Antibody Fv design against a Planctomycetota plasmid stabilization protein

Target sequence: MKVRLHNEAVVEAEEAARWYSKQQRGLGKEFTQELKRSLCSLRANPTRLPLLETAPRNVEVRRLLMARFPYKIIFEMIQNEVVVLAVAHGSRRPNYWLKRRSSTS

Starting Fv (heavy chain H: and light chain L:, each numbered sequentially): VH: QVQLVESGAEVKKPGSSVKVSCKASGGISSNDPFSWVRQAPGRGLEWMGRFMPSSGTANYAQNFPGRVTITADKSTSTVYMELRSLTSDDTAVYYCARNLLFETPDVWGQGTMVTVSS VL: AIRMTQSPSTLSASVGDRVTITCRASQTVDYYLAWYQQKPGKAPKLLIYDDDTLQSGVPSRFSGSGSGTEFTLTISSLQPDDFATYYCQQYFFSSPPTFGQGTRLEIK

The predicted pose of the binder on its target:
């Protein structure tokens, strides 16, 4: 299944990697490498991942927790594609990504 | 493997515009950014802008204020760069390039020579 | 923008020589440093990315190293095919990518 990232999710990932690079040399690269592995796993079996509990009732989105970093990948499935809506730090406000959905129902 | 094939050489007059195309064999991946880089004869490489297929938006270098537009047509797997208000300083080879997400360009077009002559 | 400064601008060497090209960034770019080779009339070719990782298909005589602001490209035993211009390039996240001014490697 194809995996597509919303531009704001890409920006979030880049900002996270930049922040980790400033904390320790090479840590930003470790972040992007784990993110890429996580995105590959979404290609294989995205429906195995849990629904996001904090999402509004009429919104079907799922989440994937990153193993080493306090981030989650929030995504929806549209027309046989996985759309990554956010690469969200665990401290972000719930549902801040709602406007990014291609379908607003 | 993706290959990038650019449109043919162009000769333009000052004040006109040029639109260079870059066809990606194997299609445009929604995650892989495309860049345009130019090189004046005998000069170094100059980044012009990046197109993000996932959002359909672009970012531009500050030294091309309002003169560059980068677009794509996914149905034809083609990325475009339009440079407006040409001067002789815009005479260069124009390259399209593609990179994997979070990486540097690893696939380059053959280059398009644009000559701006009065 | 992050400035990239290469040295030397031109380097003359013979086949079999060990050569070193240096690139300095005006601020840290962490590992986000690439080296490109360009021959006349050809597009740039990626040699090294992430400051020291060899691109697939590039000969092992090429190597890179770096410290976040200072980087080197080394060719351990120069071959006839290696006479070209070399560019460093940073790709540190939301900063616009920038290239060094280039180093022309000429046959002595």
């Amino acid at each position: 299944m194809k995996v597509r990232l919303h531009n704001e999710a890409v920006v979030e990932a880049e900002e996270a990697a930049r922040w980790y690079s400033k904390q320790q040399r090479g840590l930003g690269k470790e972040f992007t490498q784990e993110l890429k592995r996580s995105l590959c796993s979404l290609r294989a079996n995205p429906t195995r991942l849990p629904l996001l509990e904090t999402a509004p009732r009429n919104v079907e989105v799922r989440r994937l927790l990153m193993a080493r970093f306090p981030y989650k990948i929030i995504f929806e499935m549209i027309q046989n594609e996985v759309v990554v809506l956010a690469v969200a730090h665990g401290s972000r406000r719930p549902n801040y990504w709602l406007k990014r959905r291609s379908s607003t129902s | 493997q993706v290959q990038l094939v650019e449109s043919g050489a162009e000769v333009k007059k000052p004040g006109s515009s040029v639109k260079v195309s870059c066809k990606a064999s194997g299609g445009i991946s929604s995650n892989d950014p495309f860049s345009w880089v130019r090189q004046a004869p005998g000069r170094g490489l100059e980044w012009m802008g990046r197109f993000m297929p996932s959002s359909g938006t672009a970012n531009y270098a500050q030294n091309f204020p309002g003169r560059v537009t980068i677009t794509a047509d996914k149905s034809t797997s083609t990325v475009y760069m339009e440079l407006r208000s040409l001067t002789s300083d815009d005479t260069a080879v124009y390259y399209c390039a593609r990179n994997l997400l979070f990486e540097t360009p690893d696939v380059w077009g053959q280059g398009t020579m644009v000559t701006v002559s009065s | 923008a992050i400035r990239m400064t290469q040295s030397p601008s031109t380097l003359s060497a013979s086949v079999g020589d060990r050569v070193t090209i240096t690139c300095r960034a005006s601020q840290t770019v962490d590992y986000y440093l690439a080296w490109y080779q360009q021959k006349p009339g050809k597009a740039p070719k990626l040699l090294i990315y992430d400051d020291d990782t060899l691109q697939s298909g590039v000969p092992s005589r090429f190597s890179g190293s770096g410290s976040g602001t200072e980087f080197t490209l080394t060719i351990s035993s120069l071959q006839p095919d290696d006479f070209a211009t070399y560019y460093c390039q940073q790709y540190f996240f939301s900063s616009p990518p920038t290239f060094g001014q280039g180093t022309r490697l000429e046959i002595k």

Every structure and binding outcome described here was computed, and none was measured by experiment.

1. I'd call H:S54Y/H:L101F/L:F92Y a large loss for predicted binding against the starting design. Originally, H:S54 hydrogen-bonded to the backbone of target L5, H:L101 rested against target L5 and V10, and L:F92 lay on target R18 and S21. The variant could not be placed reliably. All the replacements were bulkier, so crowding was plausible, but no single edit could be blamed.

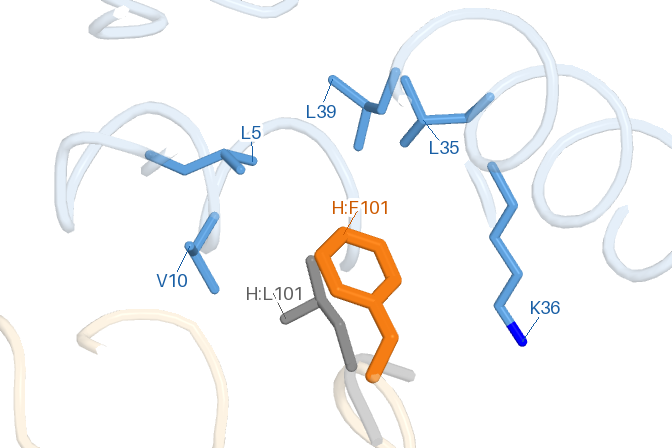
H:L101F near target L5, V10, L35, K36 and L39, with the old side chain gray, the new one orange and target residues blue. Here and below, any dashes link polar atoms that lie close in one sampled model; the text follows the consensus of the predictions, so the two can differ.

2. In this model, H:N31S appeared to leave the binder far worse at binding. H:N31 had hydrogen-bonded to the backbone of target V3 and L5, and with serine there was no dependable pose. The shorter side chain may have been unable to reach that strand.

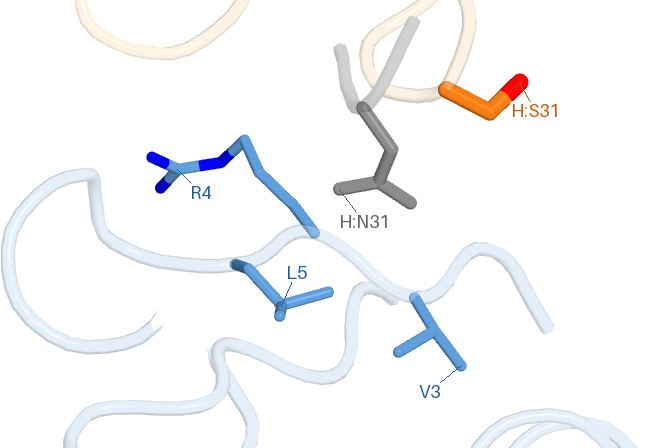
H:N31S overlaid on the earlier pose, with target V3, R4 and L5.

3. H:R50Y probably impaired binding severely, going by the prediction. The arginine had formed a salt bridge with target E14, which a neutral tyrosine could not reproduce. Losing that charge pair may have undermined the starting arrangement, though the variant's position was too uncertain to confirm it.

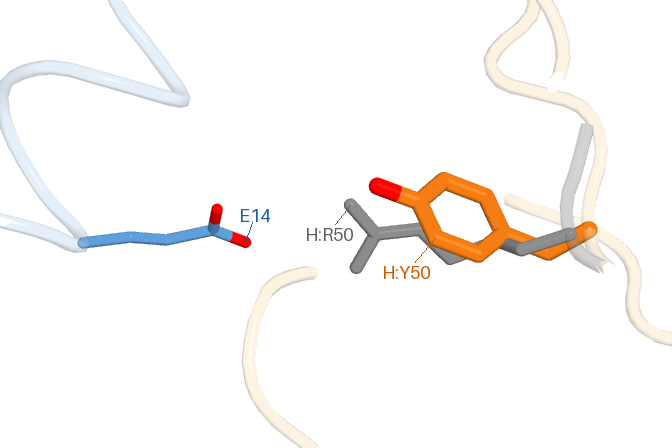
H:R50Y overlaid on the earlier pose, with target E14.

4. I'd call L:V29D/L:S94Q a winner for predicted binding, and it became the best design so far. L:S94 had only grazed target R18, whereas L:Q94 lay against target V10. Neither L:V29 nor L:D29 made a lasting contact. The binder shifted, bringing H:N31 against target R4 and L5 and H:F102 against target L39, while losses included the salt bridge from H:R50 to target E14. The benefit may have come from this new seating, which either edit could have caused.

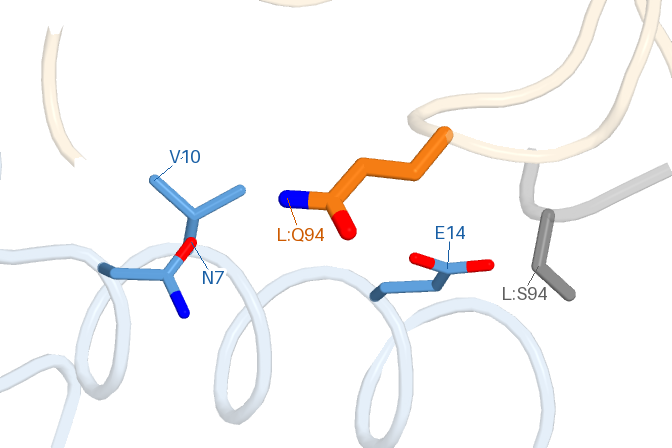
L:S94Q with target N7, V10 and E14, the old binder overlaid on the new pose.

5. In this model, H:S30Y appeared to leave binding about level with the best design so far, and it was not kept. Serine already touched target R4, and tyrosine preserved that contact while adding a hydrogen bond to it. The extra bond brought no evident benefit.

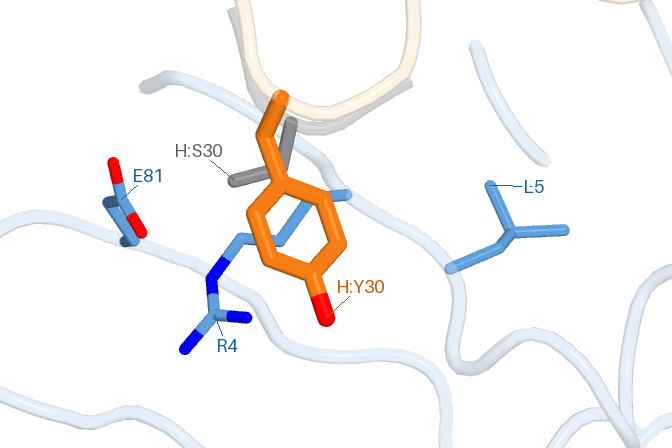
H:S30Y with target R4, L5 and E81.

6. H:F102V/H:E103D probably weakened binding greatly, as modelled. H:F102 had nestled among target L5, A13, L35 and L39, while H:E103 formed a salt bridge with target K36. Valine touched only K36, and aspartate found no stable partner. Both side chains seemed too short for their former jobs, although their separate costs were unknown.

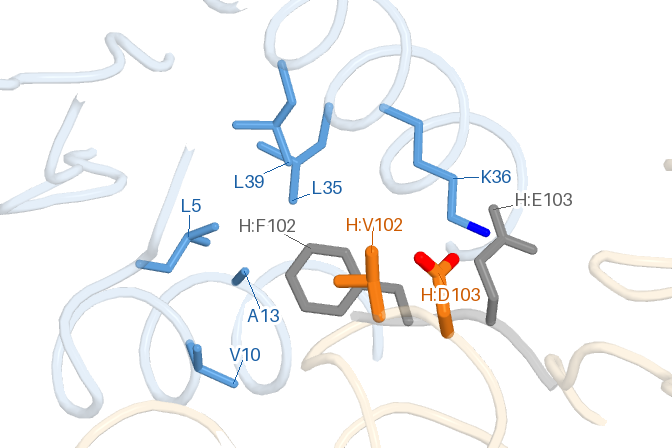
H:F102V/H:E103D with target L5, A13, L35, K36 and L39.

7. I'd call L:Q94L neutral for predicted binding, and glutamine stayed. Leucine leaned on target E14 instead of V10. Elsewhere, L:D30 gained backbone hydrogen bonds to target G26 and G28, while L:Y32 lost its bond to target T32 and L:F92 left target R18. These changes may have offset one another.

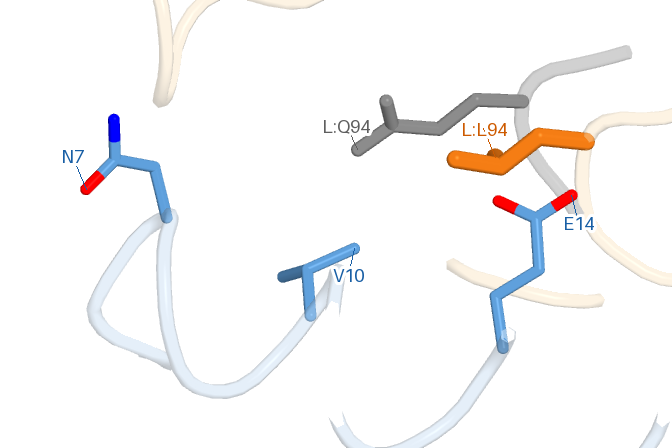
L:Q94L with target N7, V10 and E14.

8. In this model, L:Y32G/L:D50Y/L:F93E appeared to leave the binder much worse at binding. L:Y32 had covered target K29 and T32, L:D50 had paired with target K36, and L:F93 had lain across target A13, E14, A17 and T32. No trustworthy pose emerged. Stripping away the existing rings, breaking the salt bridge and putting an acid near target E14 could each have contributed.

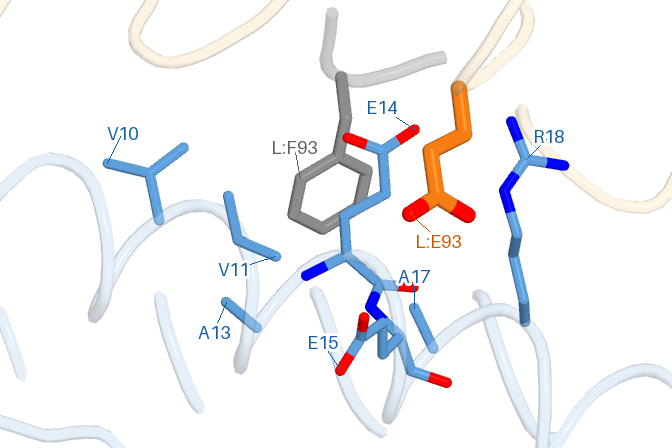
L:F93E overlaid on the earlier pose, with target A13, E14, A17 and R18.

9. L:Y31R probably made little difference to computed binding and was set aside. The hydrogen bond to target K29 came from the binder's backbone and survived the swap, which may explain the tolerance. Arginine also brought a positive charge near target R18, without an apparent net penalty.

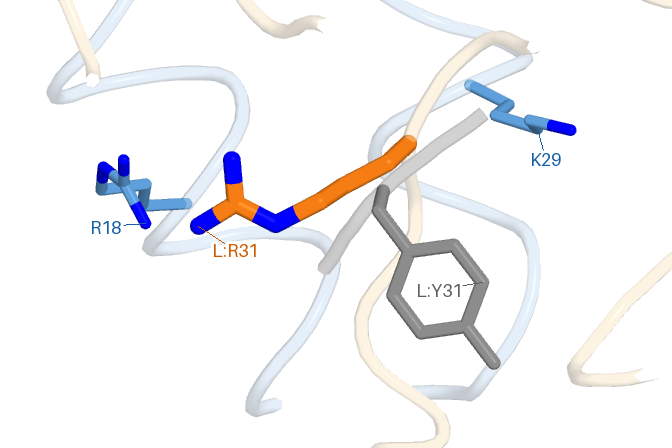
L:Y31R with target R18 and K29.

10. I'd call L:Y32Q/L:D50P a heavy loss for predicted binding. It removed the ring lying on target K29 and T32 and the acid paired with target K36, and the complex could no longer be modelled with confidence. Those losses were a likely cause, and proline may also have distorted its loop.

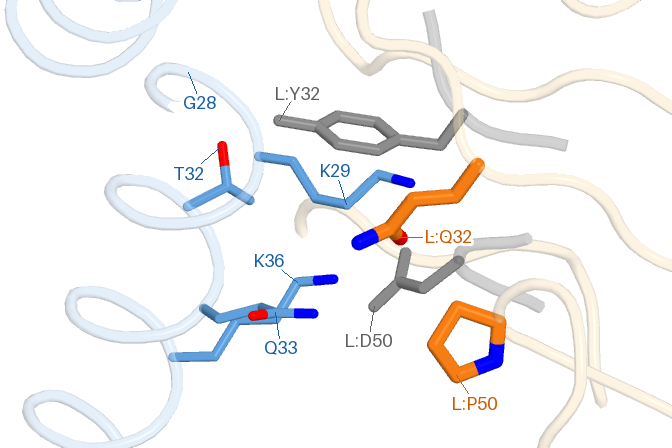
L:Y32Q/L:D50P with target K29, T32, Q33 and K36.

11. In this model, L:D51A appeared to leave the binder worse at binding. Alanine gave up the salt bridge to target K29 and made no consistent contact of its own. L:D50 switched from target K36 to K29, and the backbone of L:Y31 lost its bond to K29. This suggested that each target lysine was best served by its own light-chain acid.

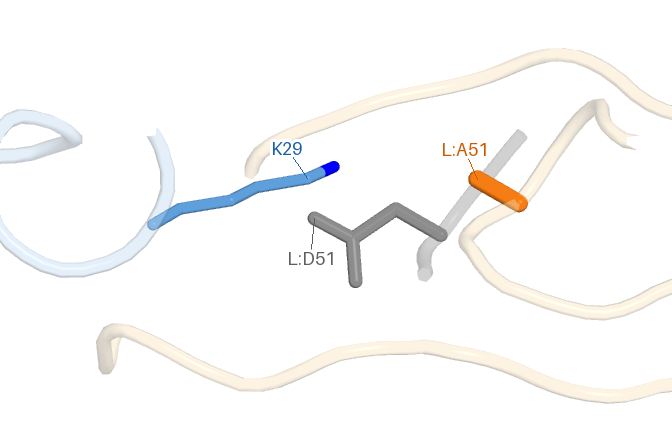
L:D51A with target K29.

12. H:N31Y/H:S54T/L:F92R probably impaired binding badly, according to the prediction. H:Y31 spread over target R4, L5, H6 and V83 but lacked asparagine's bond to the L5 backbone. H:T54 met target H6 and N7, while L:R92 lost the ring's contacts with target A17 and R18. The binder moved, gaining a salt bridge from H:D32 to target R4 but losing that from H:E103 to target K36. New contacts around the strand apparently failed to repay losses along the helices.

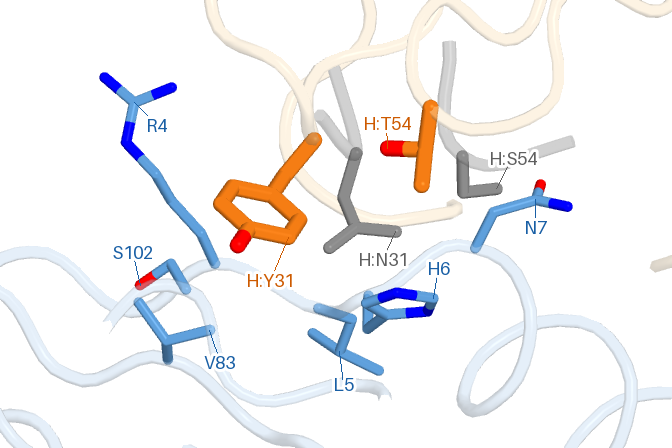
H:N31Y/H:S54T with target R4, L5, H6, N7 and V83, the old binder overlaid on the new pose.

13. I'd call H:F102W neutral for predicted binding, so phenylalanine remained. Tryptophan still touched target L5, A13 and L35, traded L39 for V10 and E14, and hydrogen-bonded to E14. This largely hydrophobic patch seemed to accept a bigger aromatic side chain without rewarding it.

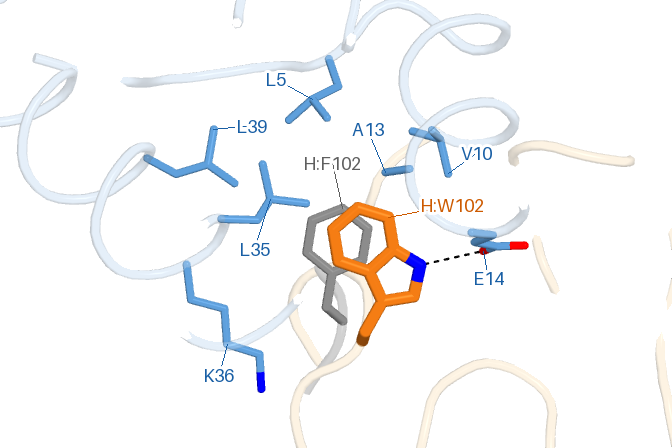
H:F102W with target L5, V10, A13, E14, L35 and L39.

14. In this model, H:L101K/H:F102Y/L:F93V appeared to leave binding far weaker. The original residues had covered much of the target's nonpolar surface, including L5, V10, A13, A17, L35 and L39. The variant had no reliable placement. A charge or hydroxyl may have been costly to bury there, and valine offered less surface than phenylalanine, but these effects could not be separated.

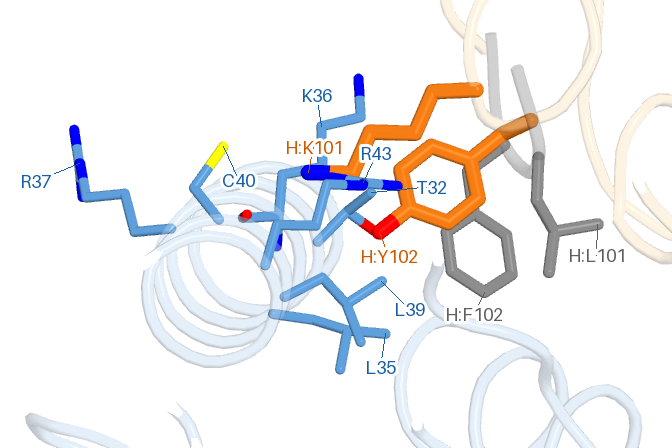
H:L101K/H:F102Y overlaid on the earlier pose, with target T32, L35, K36 and L39.

15. H:S30Y/L:Y31M/L:S95D probably improved binding, as computed, and became the best design so far. H:Y30 extended from target R4 to L5 and H6 and bonded to the N7 backbone. L:M31 retained the backbone bond to target K29. L:D95 turned a hydrogen bond with target R18 into a salt bridge, despite the like charge of target E14 nearby. Since H:S30Y alone had been neutral, the salt bridge was an attractive explanation, but L:S95D was never tested by itself.

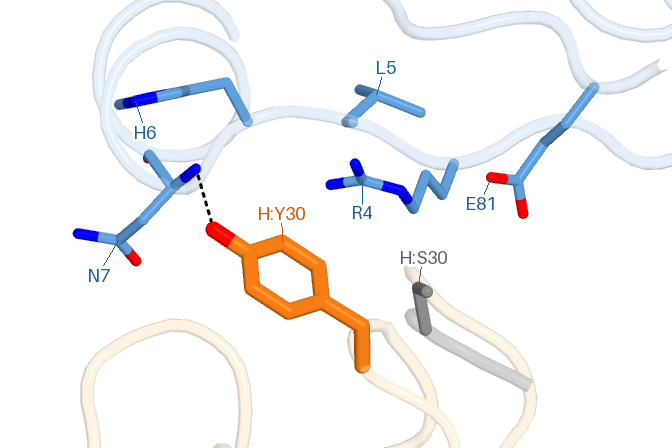
H:S30Y with target R4, L5, H6 and N7.

16. I'd call L:D51S a loser for predicted binding. Serine only brushed target K29, where aspartate had formed a salt bridge. Together with the alanine result, this suggested that the position needed a negative charge and that a small polar group was no substitute.

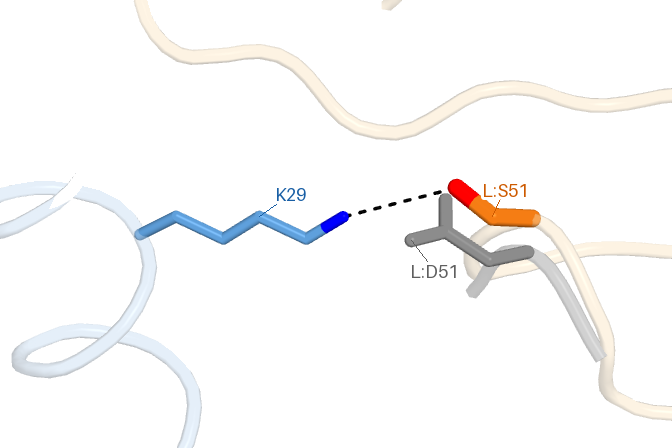
L:D51S with target K29.

17. In this model, L:Y32F appeared to leave the binder better at binding, and it was kept. The ring stayed against target K29, T32 and Q33, while the hydrogen bond to the K29 backbone disappeared. H:F102 gained contact with target V10, and some contacts elsewhere lapsed, including that of L:F92 with target A17. The contacts did not clearly explain the gain, though the hydroxyl may have cost more to pull out of water than its bond returned.

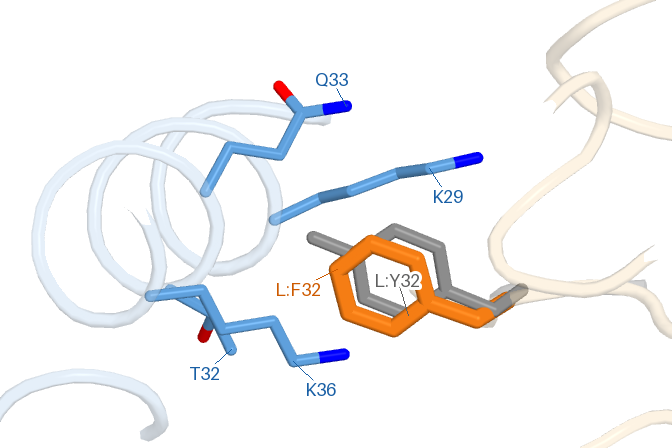
L:Y32F with target K29, T32, Q33 and K36.

Variant 17 was the best design overall, with predicted binding far better than the start. It carried H:S30Y/L:V29D/L:Y31M/L:Y32F/L:S94Q/L:S95D, and its interface was modelled with confidence.

Final sequence: VH: QVQLVESGAEVKKPGSSVKVSCKASGGISYNDPFSWVRQAPGRGLEWMGRFMPSSGTANYAQNFPGRVTITADKSTSTVYMELRSLTSDDTAVYYCARNLLFETPDVWGQGTMVTVSS VL: AIRMTQSPSTLSASVGDRVTITCRASQTDDMFLAWYQQKPGKAPKLLIYDDDTLQSGVPSRFSGSGSGTEFTLTISSLQPDDFATYYCQQYFFQDPPTFGQGTRLEIK

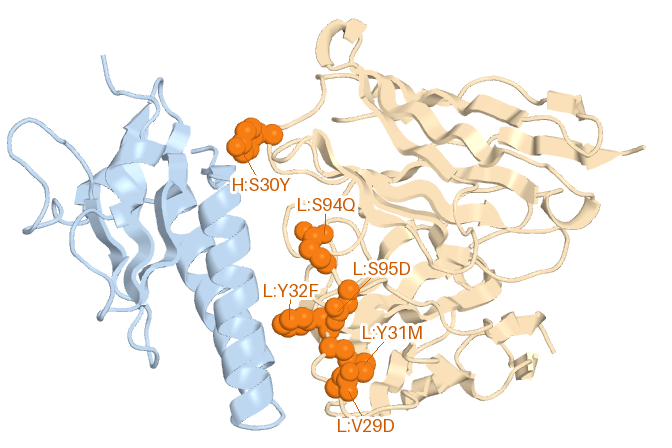
The final complex, with the target pale blue, the binder pale orange and side chains that differ from the start as orange spheres.

The predictions favored a hydrophobic center, with H:L101 on target L5 and V10, and a large aromatic at H:102 reaching target L5 and L35. Phenylalanine and tryptophan served about equally there. Alongside it, they favored L:F93 across target A13, E14, A17 and T32, and phenylalanine over tyrosine at L:32, against target K29, T32 and Q33.

Around that center, the preferred designs set acids against the target's basic residues: L:D51 with K29, L:D50 and H:E103 with K36, and L:D95 with R18. L:D51 had the firmest support, because it was tested alone. Target backbone bonds came from H:N31 at the strand and L:D30 around G26. Positions H:30, L:31 and L:94 tolerated quite different side chains.

The predictions argued against shortening H:N31 or neutralizing L:D51, and against H:R50Y, although that was tried only in the starting pose. They also disfavored combinations that shrank the central aromatics or put charges into the hydrophobic center. Extra contacts alone were a poor guide, since added hydrogen bonds repeatedly left predicted binding about the same.